How do you get a protein to hold on to a surface crowded with lysine and arginine? Those long, positively charged side chains are comfortable in water, and a partner has to offer something in exchange, while also fitting the tyrosines and small residues that lie between them. That is the problem posed by our target, an archaeal HTH hxlR-type domain-containing protein.

Here is the target's sequence: MNDFIKILGKRGVVEILENLDKKKEMKYKEIEKIVGNPSTTARRLADLEKLGIIKRKVSEEKYRPVYYSLTNKGRDLASMVRELKEKYRC

And here is the 93-residue minibinder we start from: PRFAKEIALAKDIVAFMKSEVTKQGNEEGLKELERLEKFLDNPDEEEDPDEELTSESVAEDFANMGFYMMLDFGISEEKAEEVKNDYFAKVNQ

Predicted complex (target, then binder):
Amino acid sequence: MNDFIKILGKRGVVEILENLDKKKEMKYKEIEKIVGNPSTTARRLADLEKLGIIKRKVSEEKYRPVYYSLTNKGRDLASMVRELKEKYRC
Amino acid sequence: PRFAKEIALAKDIVAFMKSEVTKQGNEEGLKELERLEKFLDNPDEEEDPDEELTSESVAEDFANMGFYMMLDFGISEEKAEEVKNDYFAKVNQ
Repeated sequence: MNDFIKILGKRGVVEILENLDKKKEMKYKEIEKIVGNPSTTARRLADLEKLGIIKRKVSEEKYRPVYYSLTNKGRDLASMVRELKEKYRC
Repeated sequence: PRFAKEIALAKDIVAFMKSEVTKQGNEEGLKELERLEKFLDNPDEEEDPDEELTSESVAEDFANMGFYMMLDFGISEEKAEEVKNDYFAKVNQ
């Protein structure tokens, strides 16, 4: 029940949300560079997919990697994080 | 060494990915997989203190790491899932 709140505090999650909100879509390798640890990255992506925060985007090109993007729920979450950061700067 | 079985089996997934990437002629992919092998030689203990490290959680992390990497290399979701399931079957033996 508090998985949503707990996930925001996990290593790399806020940064993943902000980058996906800005860049619209990213490959796994780009996300791994944000987190800086291969196994941690995998855990974060699995958690975010299970919670419906990110989704896979299938490419039409042969041998293309899958891309990840925010769902509507994920965009709402990214907006709330941005609002919180704006308020604390003031 | 902690989690030696989980690490050894994860290296088998890396070997499978190296075979697939070689068939593709993807030299950058081979470099990425070499970096992953070095990580598996010395996986850091930099997990969140609130997260439990067990054989089960580590196996899940490594299986997911292999799964996402396989998708990144264009391996089908069906094959990636098959490899991931095989990993779990072997870890639990």

However plausible they look, all the structures and binding effects here are computed, with nothing measured.

We begin with E32I, in the binder's second helix. With this edit, the binder is predicted to grip the target far worse. The glutamate lies against the target's K29, an acid beside a base. Isoleucine is branched and uncharged, presumably a poor neighbour for lysine, but this design yields no reliable bound structure, so I can't tell you which contacts give way. We keep the glutamate.

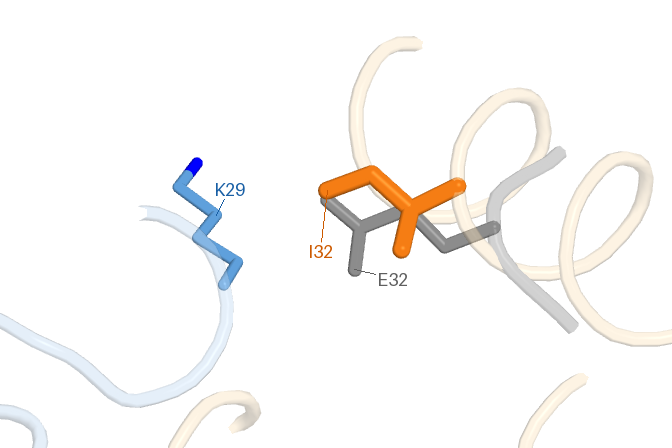
E32I beside the target's K29, with the old side chain in gray, the new one in orange and target residues in blue. Throughout, dashed lines are the polar contacts of just the one model drawn; the text follows the consensus of the predictions, so the two can differ.

For S57T, in helix 3, the computed binding is about as strong as that of the starting design. Serine only grazes the target's R43, and so does threonine. The extra methyl group seems to find nothing to do, and serine stays.

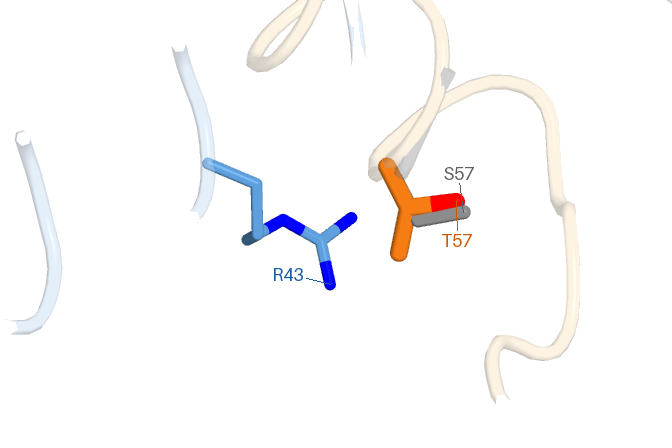
S57T with the target's R43.

After Y68H, also in helix 3, predicted binding moves downward. The binder's tyrosine nestles among the target's Y28, A42, L45, A46, E49 and its own Y68, and hydrogen-bonds to E49 and to the backbone of L45 and A46. Histidine still meets the target's Y28, L45 and Y68, and hydrogen-bonds to that last one, but gives up the rest.

Elsewhere, the binder's D72 gains a hydrogen bond to the target's K29 backbone, while its E51 and F67 stop resting on R43 and R56, respectively. My reading is that the smaller ring can't both fill this pocket and reach its polar groups. We keep tyrosine.

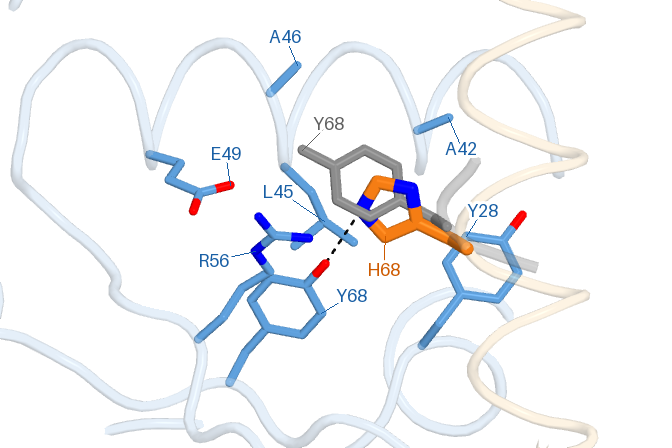
Y68H among the target's Y28, A42, L45, A46, E49, R56 and Y68.

Further along that helix, the F73L design is predicted to bind more avidly than the best design so far. Phenylalanine just brushes the target's Y63, and leucine has no lasting contact at all. The gains are elsewhere: the binder's R35 forms a salt bridge with the target's E32, and the binder's D72 hydrogen-bonds to the target's backbone at Y28 and K29. Perhaps a smaller hydrophobic side chain lets the helices settle differently. We carry F73L forward.

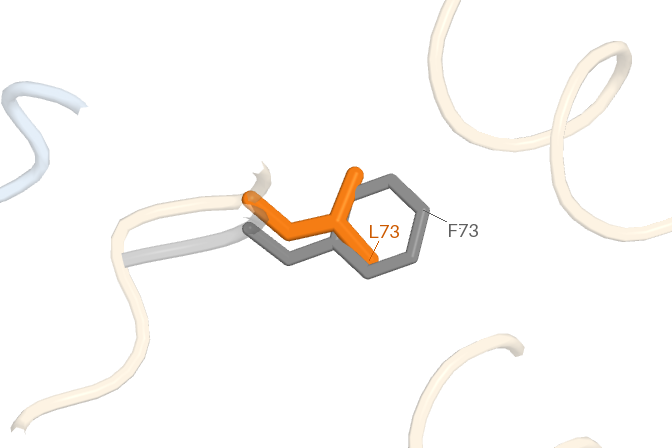
F73L, with no target residue close enough to be drawn.

Now to the loop after helix 2. The E46L form of the binder grips the target more tightly in the model. In the starting design this glutamate pairs with the target's R11, but with F73L in place it only skims G36 and N37. Leucine, in turn, only skims the target's S39.

Around it, though, the binder's E45 gains a backbone hydrogen bond to the target's N37, and the binder's D50 settles against K10 and hydrogen-bonds to the R11 backbone. D72 loses its hydrogen bonds to Y28 and K29. The benefit may therefore come from how the whole loop sits. E46L joins F73L.

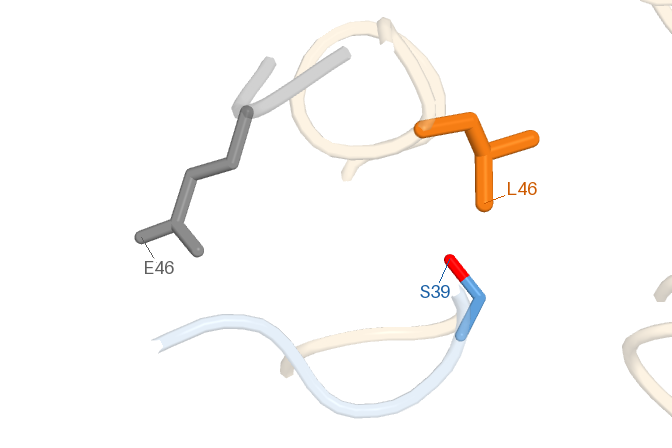
E46L near the target's S39, with the old binder laid onto the new pose.

With F62L, in helix 3, the binder is expected to grip about the same. Both side chains make only glancing contact with the target's S39, so the aromatic ring appears to offer little that leucine can't. Phenylalanine stays.

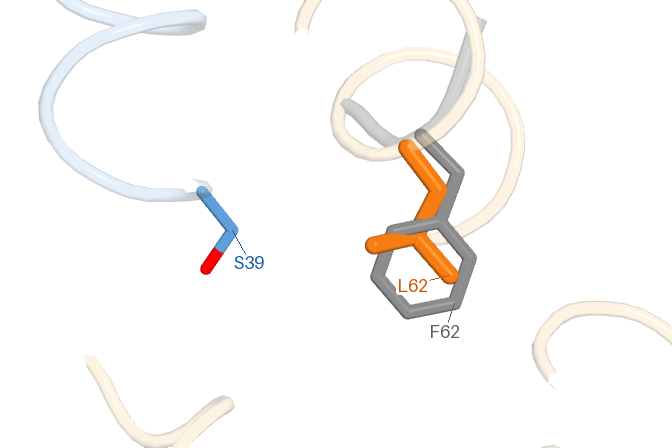
F62L with the target's S39.

When we assess M69K, on the same helix, the design is predicted to bind more strongly than the best design so far. Methionine and lysine alike sit at the fringe of the target's Y28 and K29, and the one new contact is the binder's D72 leaning on K29. Why should a positive charge help beside a target lysine? It might steady D72, a helical turn away, but the contacts don't settle that. We carry M69K forward as well.

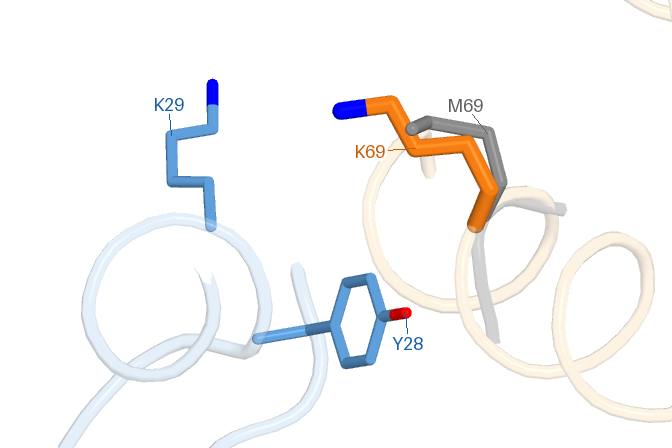
M69K beside the target's Y28 and K29.

After E45N, in the loop, modelled binding moves neither up nor down. This position hydrogen-bonds to the target's N37 through its backbone, which asparagine supplies just as glutamate does. That probably explains the indifference, and we leave E45 alone.

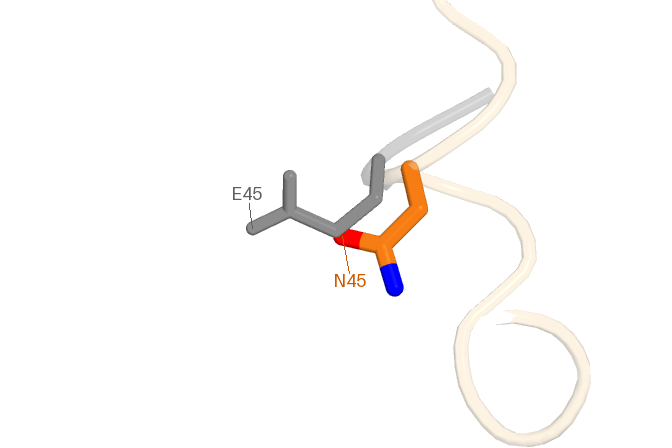
E45N, with no target residue near enough to show.

The A63G design is expected to bind about as well as the best design so far. Neither residue has a stable contact with the target. Glycine often loosens a helix, but any such cost to helix 3 doesn't show here. Alanine stays.

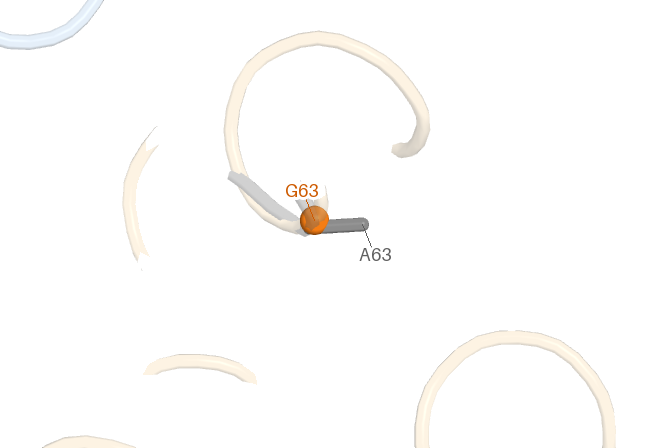
A63G, with no target residue within drawing range.

Here is F62L again, now with M69K in place, and this form is predicted to grip just as tightly as the best design so far. This time phenylalanine does rest against the target's S39. Leucine loosens that contact, while the binder's K69 comes to lie on the target's Y28. The two changes may offset each other, and we keep F62.

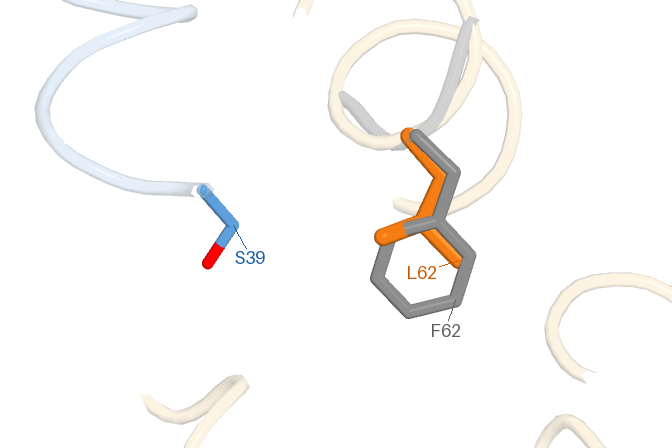
F62L and the target's S39.

With F88L, in helix 4, the computed grip is about the same. Neither side chain engages the target, and one hydrophobic residue plausibly stands in for the other. The edit is set aside.

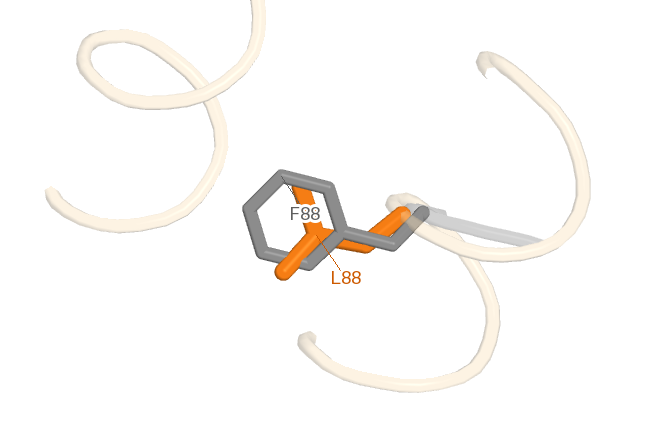
F88L, with no target residue close enough to appear.

For Q24W, in helix 1, predicted binding is about as strong as before. Glutamine brushes the target's Y63, and tryptophan finds no lasting partner. A big ring presumably needs somewhere to sit before it can help, so we stay with glutamine.

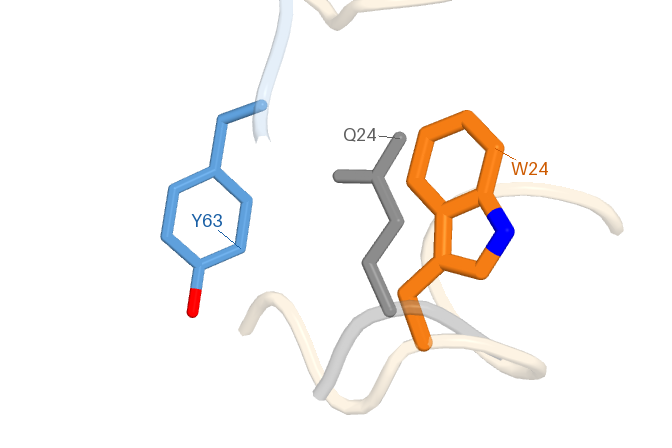
Q24W with the target's Y63.

After S76D, in the loop between helices 3 and 4, modelled binding holds level. You might expect an extra acid to suit such a basic site, but neither serine nor aspartate makes a persistent contact from here. Serine stays.

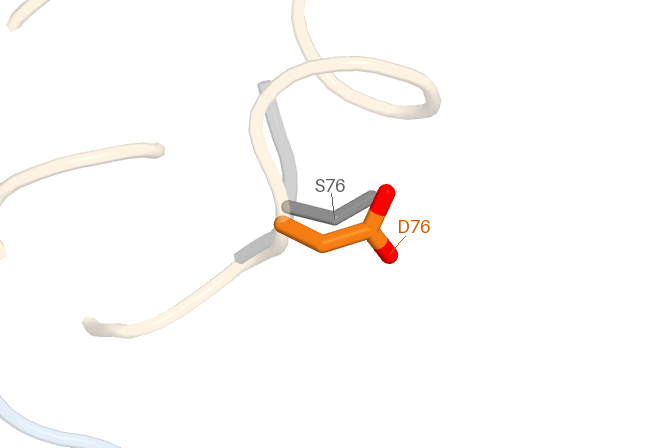
S76D, with no target residue near enough to be drawn.

The D48E design is predicted to bind about as well as the best design so far. Both acids reach from the loop after helix 2 to form a salt bridge with the target's R44, and the longer glutamate also lies along R43. Meanwhile the binder's D50 lets go of K10 and the R11 backbone, and its E51 stops resting on R43. It looks like an even trade, and we keep aspartate.

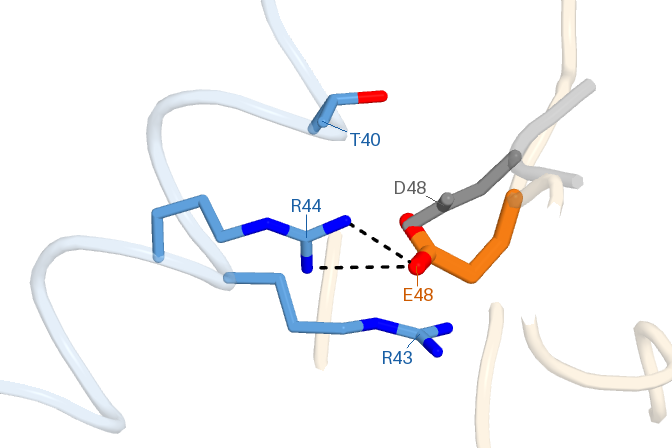
D48E with the target's T40, R43 and R44.

The E77D form, edited in helix 4, grips about as tightly in the model. Glutamate makes a salt bridge with the target's R56, and the shorter aspartate loses it. So this bridge seems to be worth little, as is common for ion pairs that compete with water. E77 stays.

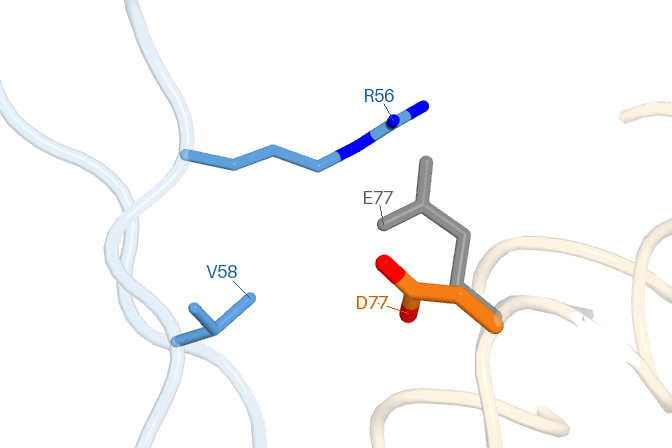
E77D with the target's R56 and V58.

With S57T, now made on top of F73L+E46L+M69K, the binder is again predicted to grip about the same. Either side chain remains at the very edge of the target's R43, and we keep serine.

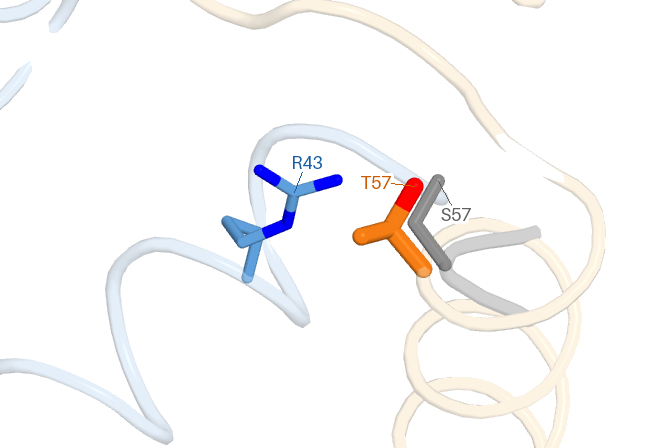
S57T beside the target's R43.

For M65W, in helix 3, computed binding is far weaker than that of the best design so far. Methionine lies across the target's P38 and S39, whereas tryptophan holds only P38. The binder's N64 gains contact with the target's A42, but its F39 comes off S39 and its D61 no longer lies against R43. A flexible chain can mould itself to the start of this target helix, and I suspect the bulky, rigid ring props the surfaces apart. We keep methionine.

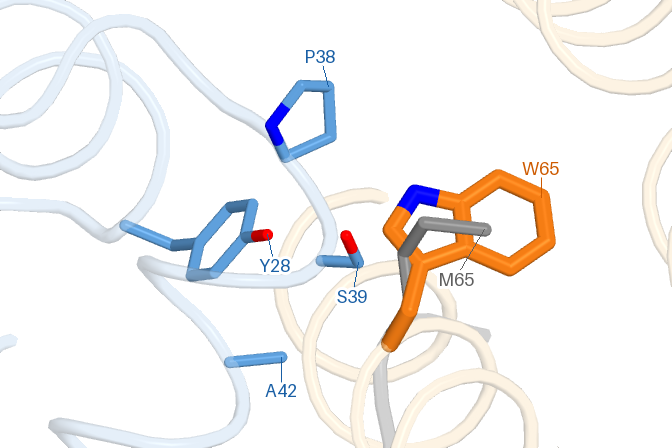
M65W among the target's Y28, P38, S39 and A42.

After E51W, in the loop leading to helix 3, predicted binding moves downward. Glutamate forms salt bridges with the target's K10, R43 and R44, although it also sits near the like charge of D47. Tryptophan still lies against R43 but cannot make those bridges. The binder's D61 also loses its snug fit on R43, while its K69 gains one on Y28. The likeliest explanation is that this basic cluster needs a negative charge, so glutamate stays.

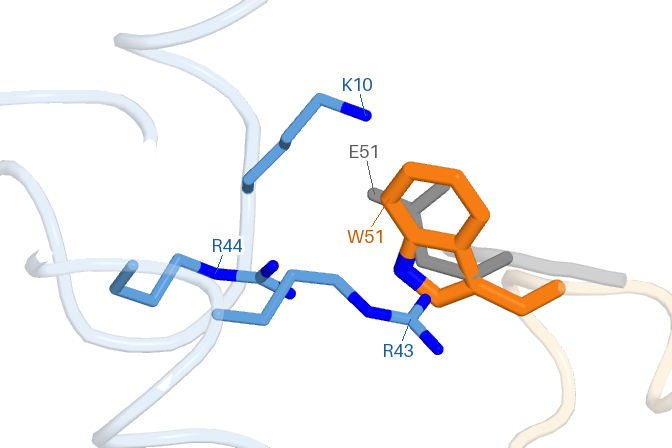
E51W with the target's K10, R43 and R44.

In the same loop, the E47N design is expected to bind about as well as the best design so far. Neither residue holds on to the target, which suggests that an acid without a partner adds little. We leave it as glutamate.

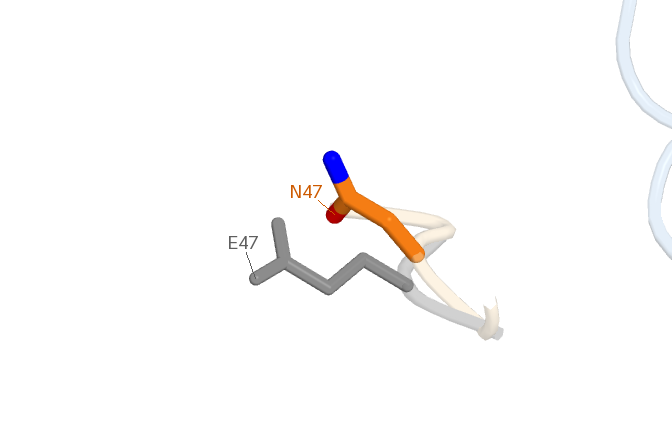
E47N, with no target residue close enough to show.

That leaves F73L+E46L+M69K as the best design overall, predicted to bind far better than the start, and with a confidently modelled interface.

Here is its sequence: PRFAKEIALAKDIVAFMKSEVTKQGNEEGLKELERLEKFLDNPDELEDPDEELTSESVAEDFANMGFYKMLDLGISEEKAEEVKNDYFAKVNQ

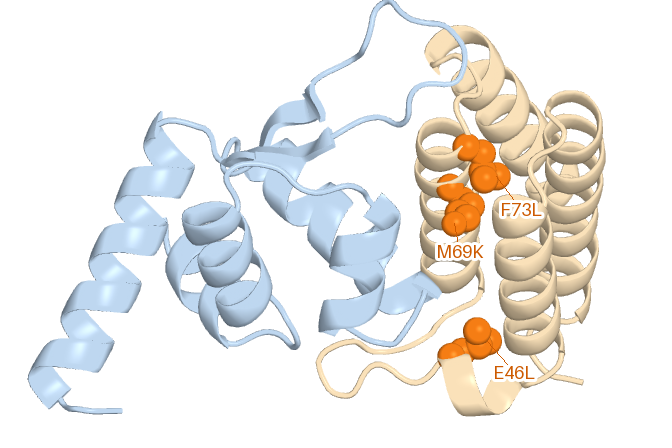
The whole final complex, with the target in pale blue, the binder in pale orange and the side chains of F73L+E46L+M69K as orange spheres.

So what does this target want from a binder? The predictions favor a tyrosine at binder position 68, filling the pocket around the target's Y28, L45 and E49, and a flexible methionine at 65, lying over P38 and S39. They favor acids with well-placed partners: the binder's E32 against K29, and its E51 among K10, R43 and R44. The binder's D48, D50 and D61 also pair with that basic cluster, while L36, F39, F67 and L71 add packing, though none of these contributions is isolated here.

At the rim, the predictions favor leucine at 46 and 73 and lysine at 69, apparently through the contacts that other binder residues then make. What they warn against is shrinking the tyrosine at 68 to histidine, crowding position 65 with tryptophan, and trading the glutamate at 32 or 51 for a hydrophobic side chain.